Engineer: How does a binder cover greasy side chains without stranding the polar groups beside them? That is the problem on this SIS domain-containing protein from Alteromonadaceae, where helices and loops bring leucines, prolines and a phenylalanine together with an aspartate and a glutamine. Our binder is a nanobody, numbered sequentially along its chain.

The target sequence is: MQDLIKQSFTESIQSKIVAADMLADAIENAAQTIVNCLLQDKKVICCGDGIAYGVAATFTSMLVQPAGATRPSLPAVLLQGNNTQLSVSAGYNQAEYIYAEQLKIVAQPGDVLLVLASDPNNAVLTRTMEAAVANDMIIIAITGDDGGEVAGLISTNDIEIKIPANKPVRIVEVQQLIAHCLCDAIVNTLFPGSQ

The starting nanobody is: QVQLVESGGGLVQAGGSLRLSCAASGRTFSIFAMGWFRQAPGKERESVAAILWNSGITHYADSVKGRFTISRDNSKNTVYLQMNSLKPEDTAVYYCAASDRVILRLSPDRDYWGQGTQVTVSS

Modelled complex:
Amino acid sequence: MQDLIKQSFTESIQSKIVAADMLADAIENAAQTIVNCLLQDKKVICCGDGIAYGVAATFTSMLVQPAGATRPSLPAVLLQGNNTQLSVSAGYNQAEYIYAEQLKIVAQPGDVLLVLASDPNNAVLTRTMEAAVANDMIIIAITGDDGGEVAGLISTNDIEIKIPANKPVRIVEVQQLIAHCLCDAIVNTLFPGSQ
Amino acid sequence: QVQLVESGGGLVQAGGSLRLSCAASGRTFSIFAMGWFRQAPGKERESVAAILWNSGITHYADSVKGRFTISRDNSKNTVYLQMNSLKPEDTAVYYCAASDRVILRLSPDRDYWGQGTQVTVSS
Repeated sequence: MQDLIKQSFTESIQSKIVAADMLADAIENAAQTIVNCLLQDKKVICCGDGIAYGVAATFTSMLVQPAGATRPSLPAVLLQGNNTQLSVSAGYNQAEYIYAEQLKIVAQPGDVLLVLASDPNNAVLTRTMEAAVANDMIIIAITGDDGGEVAGLISTNDIEIKIPANKPVRIVEVQQLIAHCLCDAIVNTLFPGSQ
Repeated sequence: QVQLVESGGGLVQAGGSLRLSCAASGRTFSIFAMGWFRQAPGKERESVAAILWNSGITHYADSVKGRFTISRDNSKNTVYLQMNSLKPEDTAVYYCAASDRVILRLSPDRDYWGQGTQVTVSS
């Protein structure tokens, strides 16, 4: 049992060491992209699949509701399903469009879609990214493994942050750290000295 | 409510300089961005420069880059526009604007505006 626990820690540490060397520039570019988006009176729309949903929710919360800070809330929206939408979508074999339908209601050209993909082939996420392209959004996708179908939807103005890990739980552990880095960089840029 | 009062306009020869000031009063703790717009006779109002209150990040219209400098004095709730190398095309009413959002793209229908100050650049 302890060997399995230590192996999990070793894998997570190694993924983070490699990610720091490989992804620092992409993470900086993503933070700056979000800053530019916010300064143009636009917002960040966040989504995540499965266990990555929690990372998306945490990131959204850190921008909207700064604990103990005096700074204003920053505009961020979390895509989420509710029981009514899931029940209706399942009845019409359209459950994969639940986030895409929400996106179409709230998105404006120039908004940023932040996609947290623990499974980069997840159809809910790829339908959402297609809707983002149709709404002239900028996409920031944080993926793993080979980037899967998510990578195929990235254009030259978009940002892919591909984590060097292939287990979803290892990917999400790094995604959480990246989310904290993004929030810190955004807040430091907009409100120097507030942290 | 936020009130904005511009000053420093006037008549100047081409190649000259002017410094505009805009003092904010009222609920100034809610201001996170300020900027300058201008409107020439028969033309639409255009953005000139903007500055974020906390960070000091600035934006300039291409037509004024390198000639105009926006700055702020947070202790006086005042924003300045230093206008150098003035051209007759710079002749306009200059308006100060302030926003309670952290943005550089201010707009007349969402933000606070002053009454304006006339700048005339003679050839």

Analyst: All structures and binding effects here are computed, not measured. Each candidate is compared with the parent, the best design so far.

Engineer: Does the V102N variant, edited in CDR3, hold on to the target more tightly?

Analyst: Seemingly not; its predicted grip loosens. The binder's V102 rests against target L190 and F191, whereas the candidate has no reliable pose. A polar amide probably suits that nonpolar patch poorly, and valine stays.

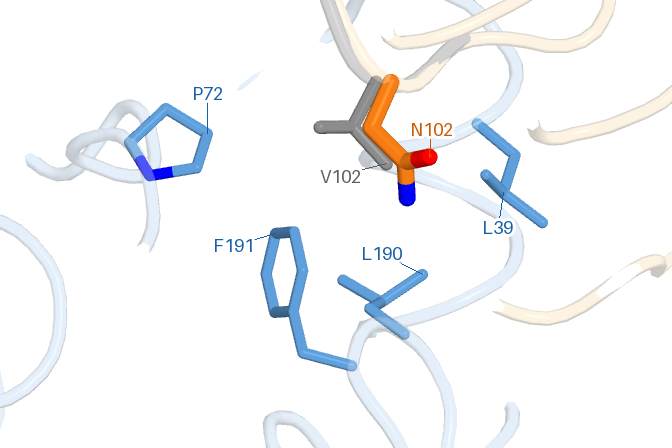
V102N laid onto the parent's pose near target L39, P72, L190 and F191, with the old side chain gray, the new one orange and target residues blue. Dashes in these pictures mark polar contacts in a single prediction; a bond that most other predictions lack is treated as absent in the text.

Engineer: How would binding shift if the binder took on F32I/R105S?

Analyst: It would likely weaken. In the parent, CDR1's F32 lies against target P72, and CDR3's R105 against target Q40, close to the like charge of target K42. The candidate cannot be placed with confidence. Lost packing may outweigh any relief from repulsion, but the edits cannot be judged separately, and neither is kept.

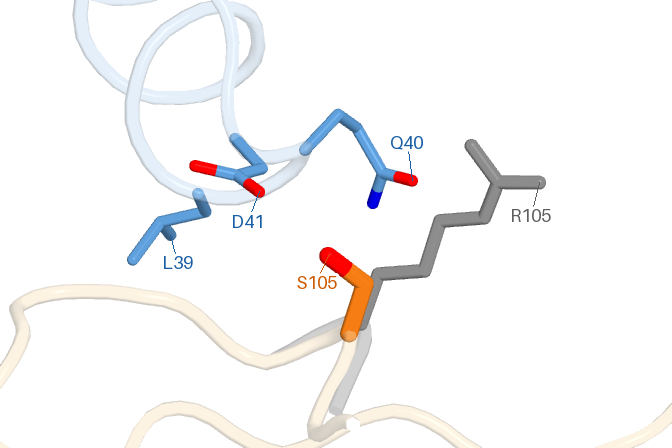
R105S beside target L39, Q40 and D41.

Engineer: Does N54S, in CDR2, strengthen binding?

Analyst: Yes, it is predicted to. The asparagine leans on target F191, while the serine hydrogen-bonds to the backbone of target L190. A short hydroxyl side chain seems to fit this helix end better than an amide. This candidate becomes the parent.

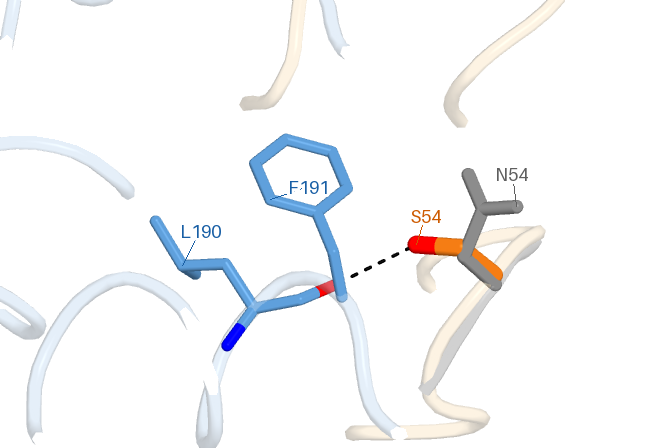
N54S beside target L190 and F191.

Engineer: Does the L104K variant, in CDR3, grip the target more tightly?

Analyst: Seemingly not; its modelled grip loosens sharply. The binder's L104 meets target L39 twice, through side-chain packing and a hydrogen bond between backbones. Lysine yields no trustworthy pose, perhaps because it brings a charge to a leucine-against-leucine contact. The parent stands.

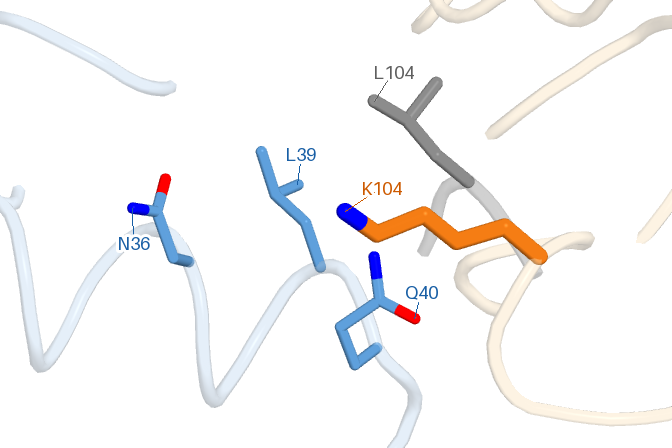
L104K laid onto the parent's pose near target N36, L39 and Q40.

Engineer: How would binding shift with I57V, in CDR2?

Analyst: It would likely weaken a great deal, so isoleucine stays. The binder's I57 only grazes target L39 and T189, yet with one carbon fewer the pose becomes uncertain. Such light contacts do not explain so large a drop.

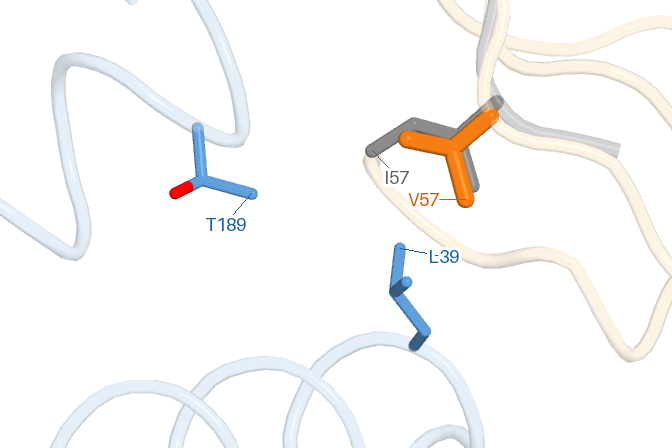
I57V beside target L39 and T189.

Engineer: Does L104F strengthen binding?

Analyst: No, predicted binding gets weaker, and the edit is dropped. Phenylalanine keeps the position nonpolar, but no dependable pose emerges to match leucine's packing and backbone bond with target L39. A broad, flat ring may fit that spot less well.

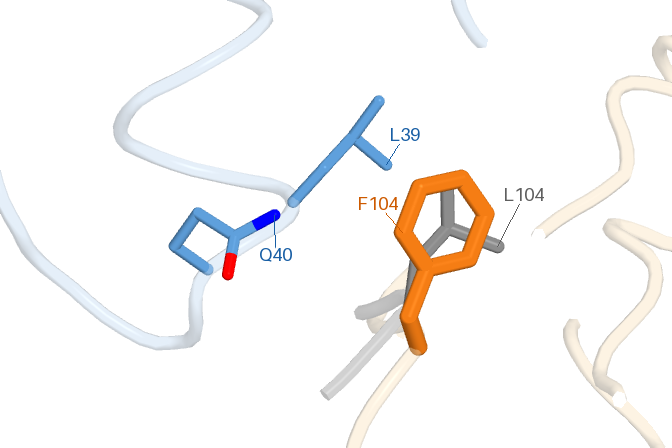
L104F beside target L39 and Q40.

Engineer: Does the I103T variant, in CDR3, hold on more tightly?

Analyst: Seemingly yes, going by the prediction. Isoleucine simply rests on target D41. Threonine keeps that contact and adds hydrogen bonds to the backbone of target L39 and D41. Elsewhere, binder I57 now settles against target L39, and binder V102 against target P72 and L74. The hydroxyl probably satisfies polar groups that a hydrocarbon cannot, seating the neighbouring residues better. The new parent carries N54S/I103T.

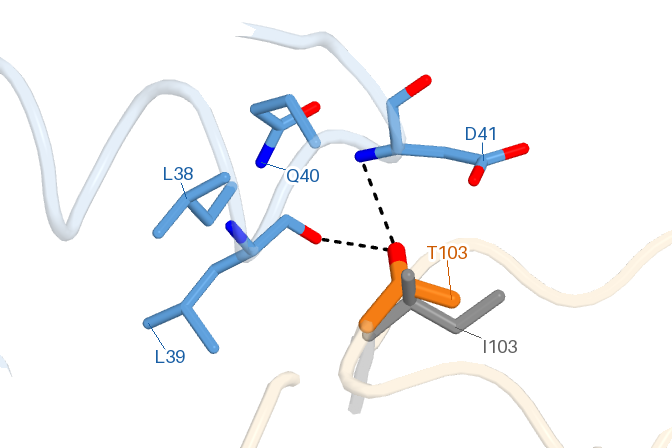
I103T beside target L38, L39, Q40 and D41.

Engineer: What would L104I do to binding?

Analyst: It would likely weaken it severely, and leucine is retained. The parent's packing and backbone bond with target L39 give way to an uncertain pose. Isoleucine is leucine's isomer, so shape is the likely issue: branching right next to the backbone may disturb both contacts.

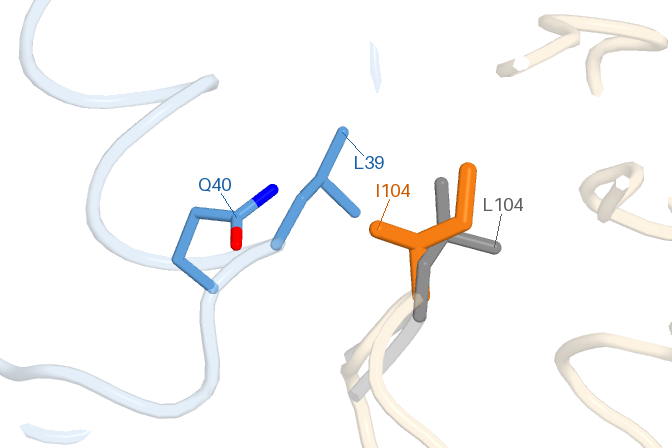
L104I beside target L39 and Q40.

Engineer: Does F29S/W53L, spanning CDR1 and CDR2, strengthen binding?

Analyst: Yes, computed binding strengthens. Neither position touches the target consistently, before or after, so contacts do not explain the gain. Replacing two aromatics might change how the loops sit, but neither edit can be credited alone. Both join the parent.

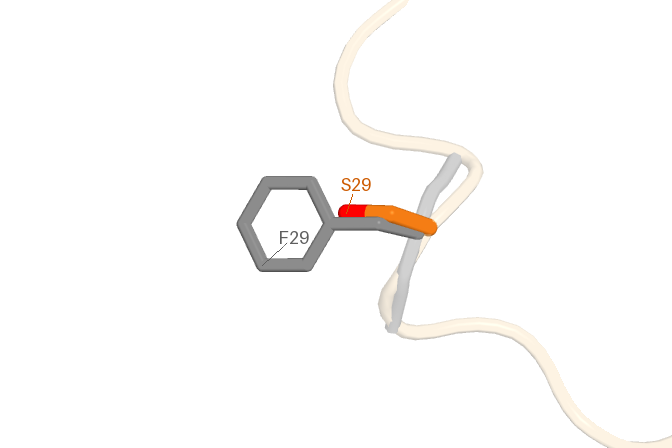
F29S, with no target residue close enough to be drawn.

Engineer: Does the S55D variant, in CDR2, hold the target more tightly?

Analyst: Seemingly not; its predicted grip is far looser. Serine sits against target P192. Aspartate touches both P192 and L190 on the target, while binder L52 loses its own contact with that L190. A carboxylate is costly to strip of water, and these nonpolar side chains probably offer little in return. Serine stays.

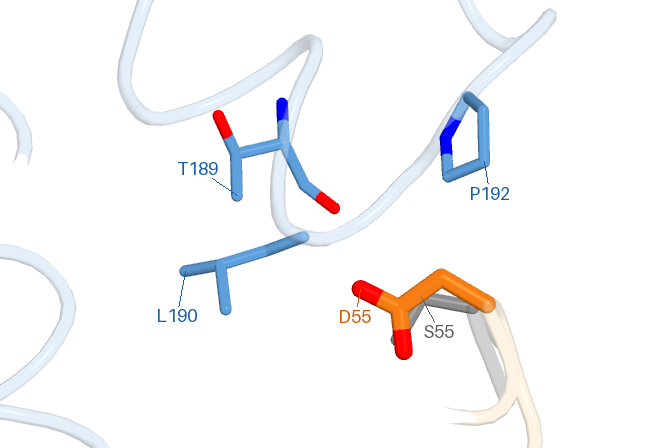
S55D beside target T189, L190 and P192.

Engineer: How would binding shift under L53W/S54N, which restores two starting residues?

Analyst: It would likely weaken, so the parent is unchanged. Binder position 53 makes no lasting contact either way. At 54, asparagine still touches target F191 but lacks serine's bond to the target L190 backbone. Binder L52 also loses its packing on target L190, and binder I57 on target L39. This agrees with the earlier N54S result, although tryptophan may contribute.

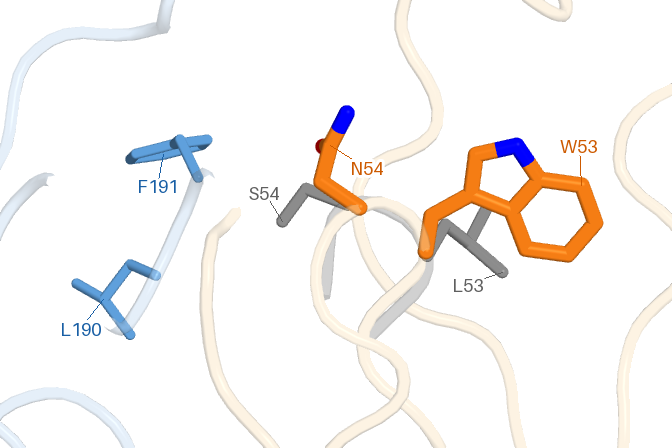
S54N and L53W with target L190 and F191.

Engineer: Does T103F/R110K, both in CDR3, strengthen binding?

Analyst: No, binding is predicted to get much weaker, and both are discarded. In the parent, T103 bonds to the backbone of target L39 and D41, and R110 forms a salt bridge with target D41. The candidate has no convincing pose. Phenylalanine adds bulk without a hydroxyl, and lysine keeps the charge with less reach, so either or both could be responsible.

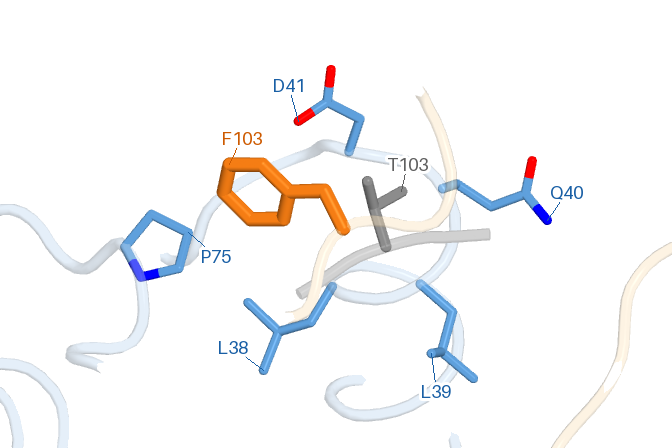
T103F beside target L38, L39, Q40, D41 and P75.

Engineer: Does I57V, on the present parent, give a tighter hold?

Analyst: Seemingly not; the modelled grip loosens, though less drastically than before. The binder's I57 now packs against target L39, and valine only brushes it. Isoleucine's extra carbon appears to supply useful reach, and it stays.

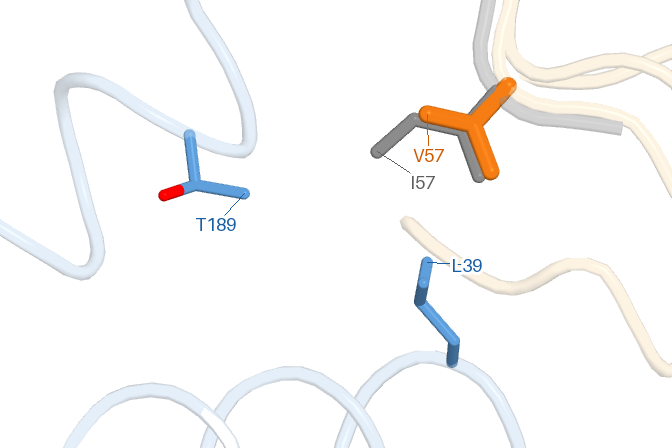
I57V on the present parent, beside target L39 and T189.

Engineer: How would binding shift with S55G/R105M?

Analyst: It would likely weaken. Glycine trades serine's packing on target P192 for faint contact with target L190 and P192. Methionine still lies against target Q40 and D41, but the backbone-to-backbone bond that R105 makes with target L39 in this parent is gone. Either loss could matter, and neither edit is kept.

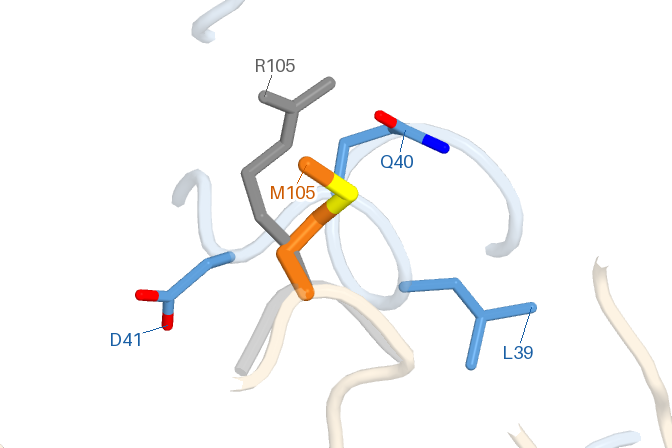
R105M beside target L39, Q40 and D41.

Engineer: Does S55V/L104D strengthen binding?

Analyst: No, predicted binding gets far weaker, and the parent stands. With no credible pose, there is no clear counterpart to serine's contact with target P192 or leucine's with target L39. Aspartate beside a leucine is a plausible cause, given the other edits at binder position 104, but valine's share is unknown.

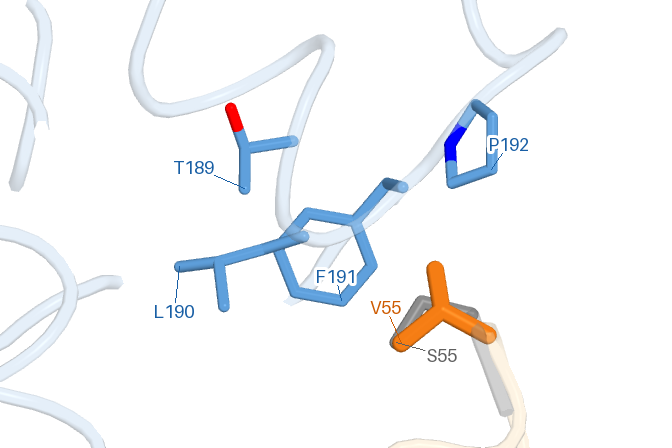
S55V beside target T189, L190, F191 and P192.

Engineer: Which design comes out best overall?

Analyst: The one carrying F29S/W53L/N54S/I103T. It is predicted to bind far better than the start, with a confidently modelled interface.

Its sequence is: QVQLVESGGGLVQAGGSLRLSCAASGRTSSIFAMGWFRQAPGKERESVAAILLSSGITHYADSVKGRFTISRDNSKNTVYLQMNSLKPEDTAVYYCAASDRVTLRLSPDRDYWGQGTQVTVSS

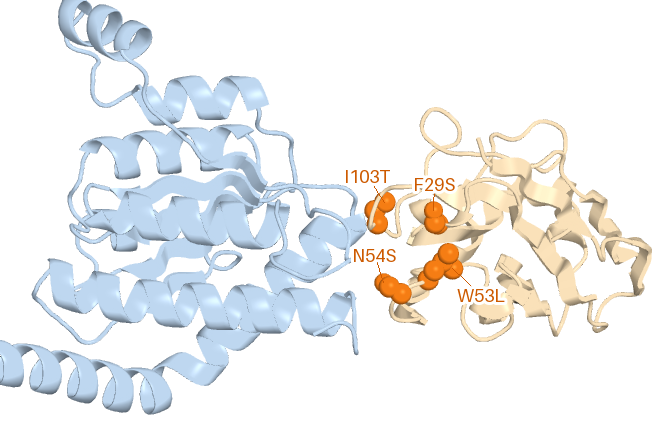
The whole final complex, with the target pale blue, the binder pale orange and side chains that differ from the start as orange spheres.

Engineer: So what does this target want from a binder?

Analyst: The predictions favor small hydroxyl side chains bonding to the target's backbone, surrounded by well-fitted nonpolar ones. Binder S54 bonds to target L190, and binder T103 to target L39 and D41. Target L39 is a hub, taking backbone bonds from binder L104 and R105 and packing from binder L104 and I57. Binder V102 covers target P72, L74 and F191, while small, neutral binder S55 meets target P192.

The modelled interface also has binder F32 on target P72, binder L52 on target L190, and salt bridges from binder R101 and R110 to target D41, though none of these is edited alone. The F29S/W53L pair is favored for reasons the contacts leave open.

On the binder, the predictions argue against an amide at 54 or 102, an acid at 55, shortening 57, and trading leucine at 104 for a charged, aromatic or differently branched side chain.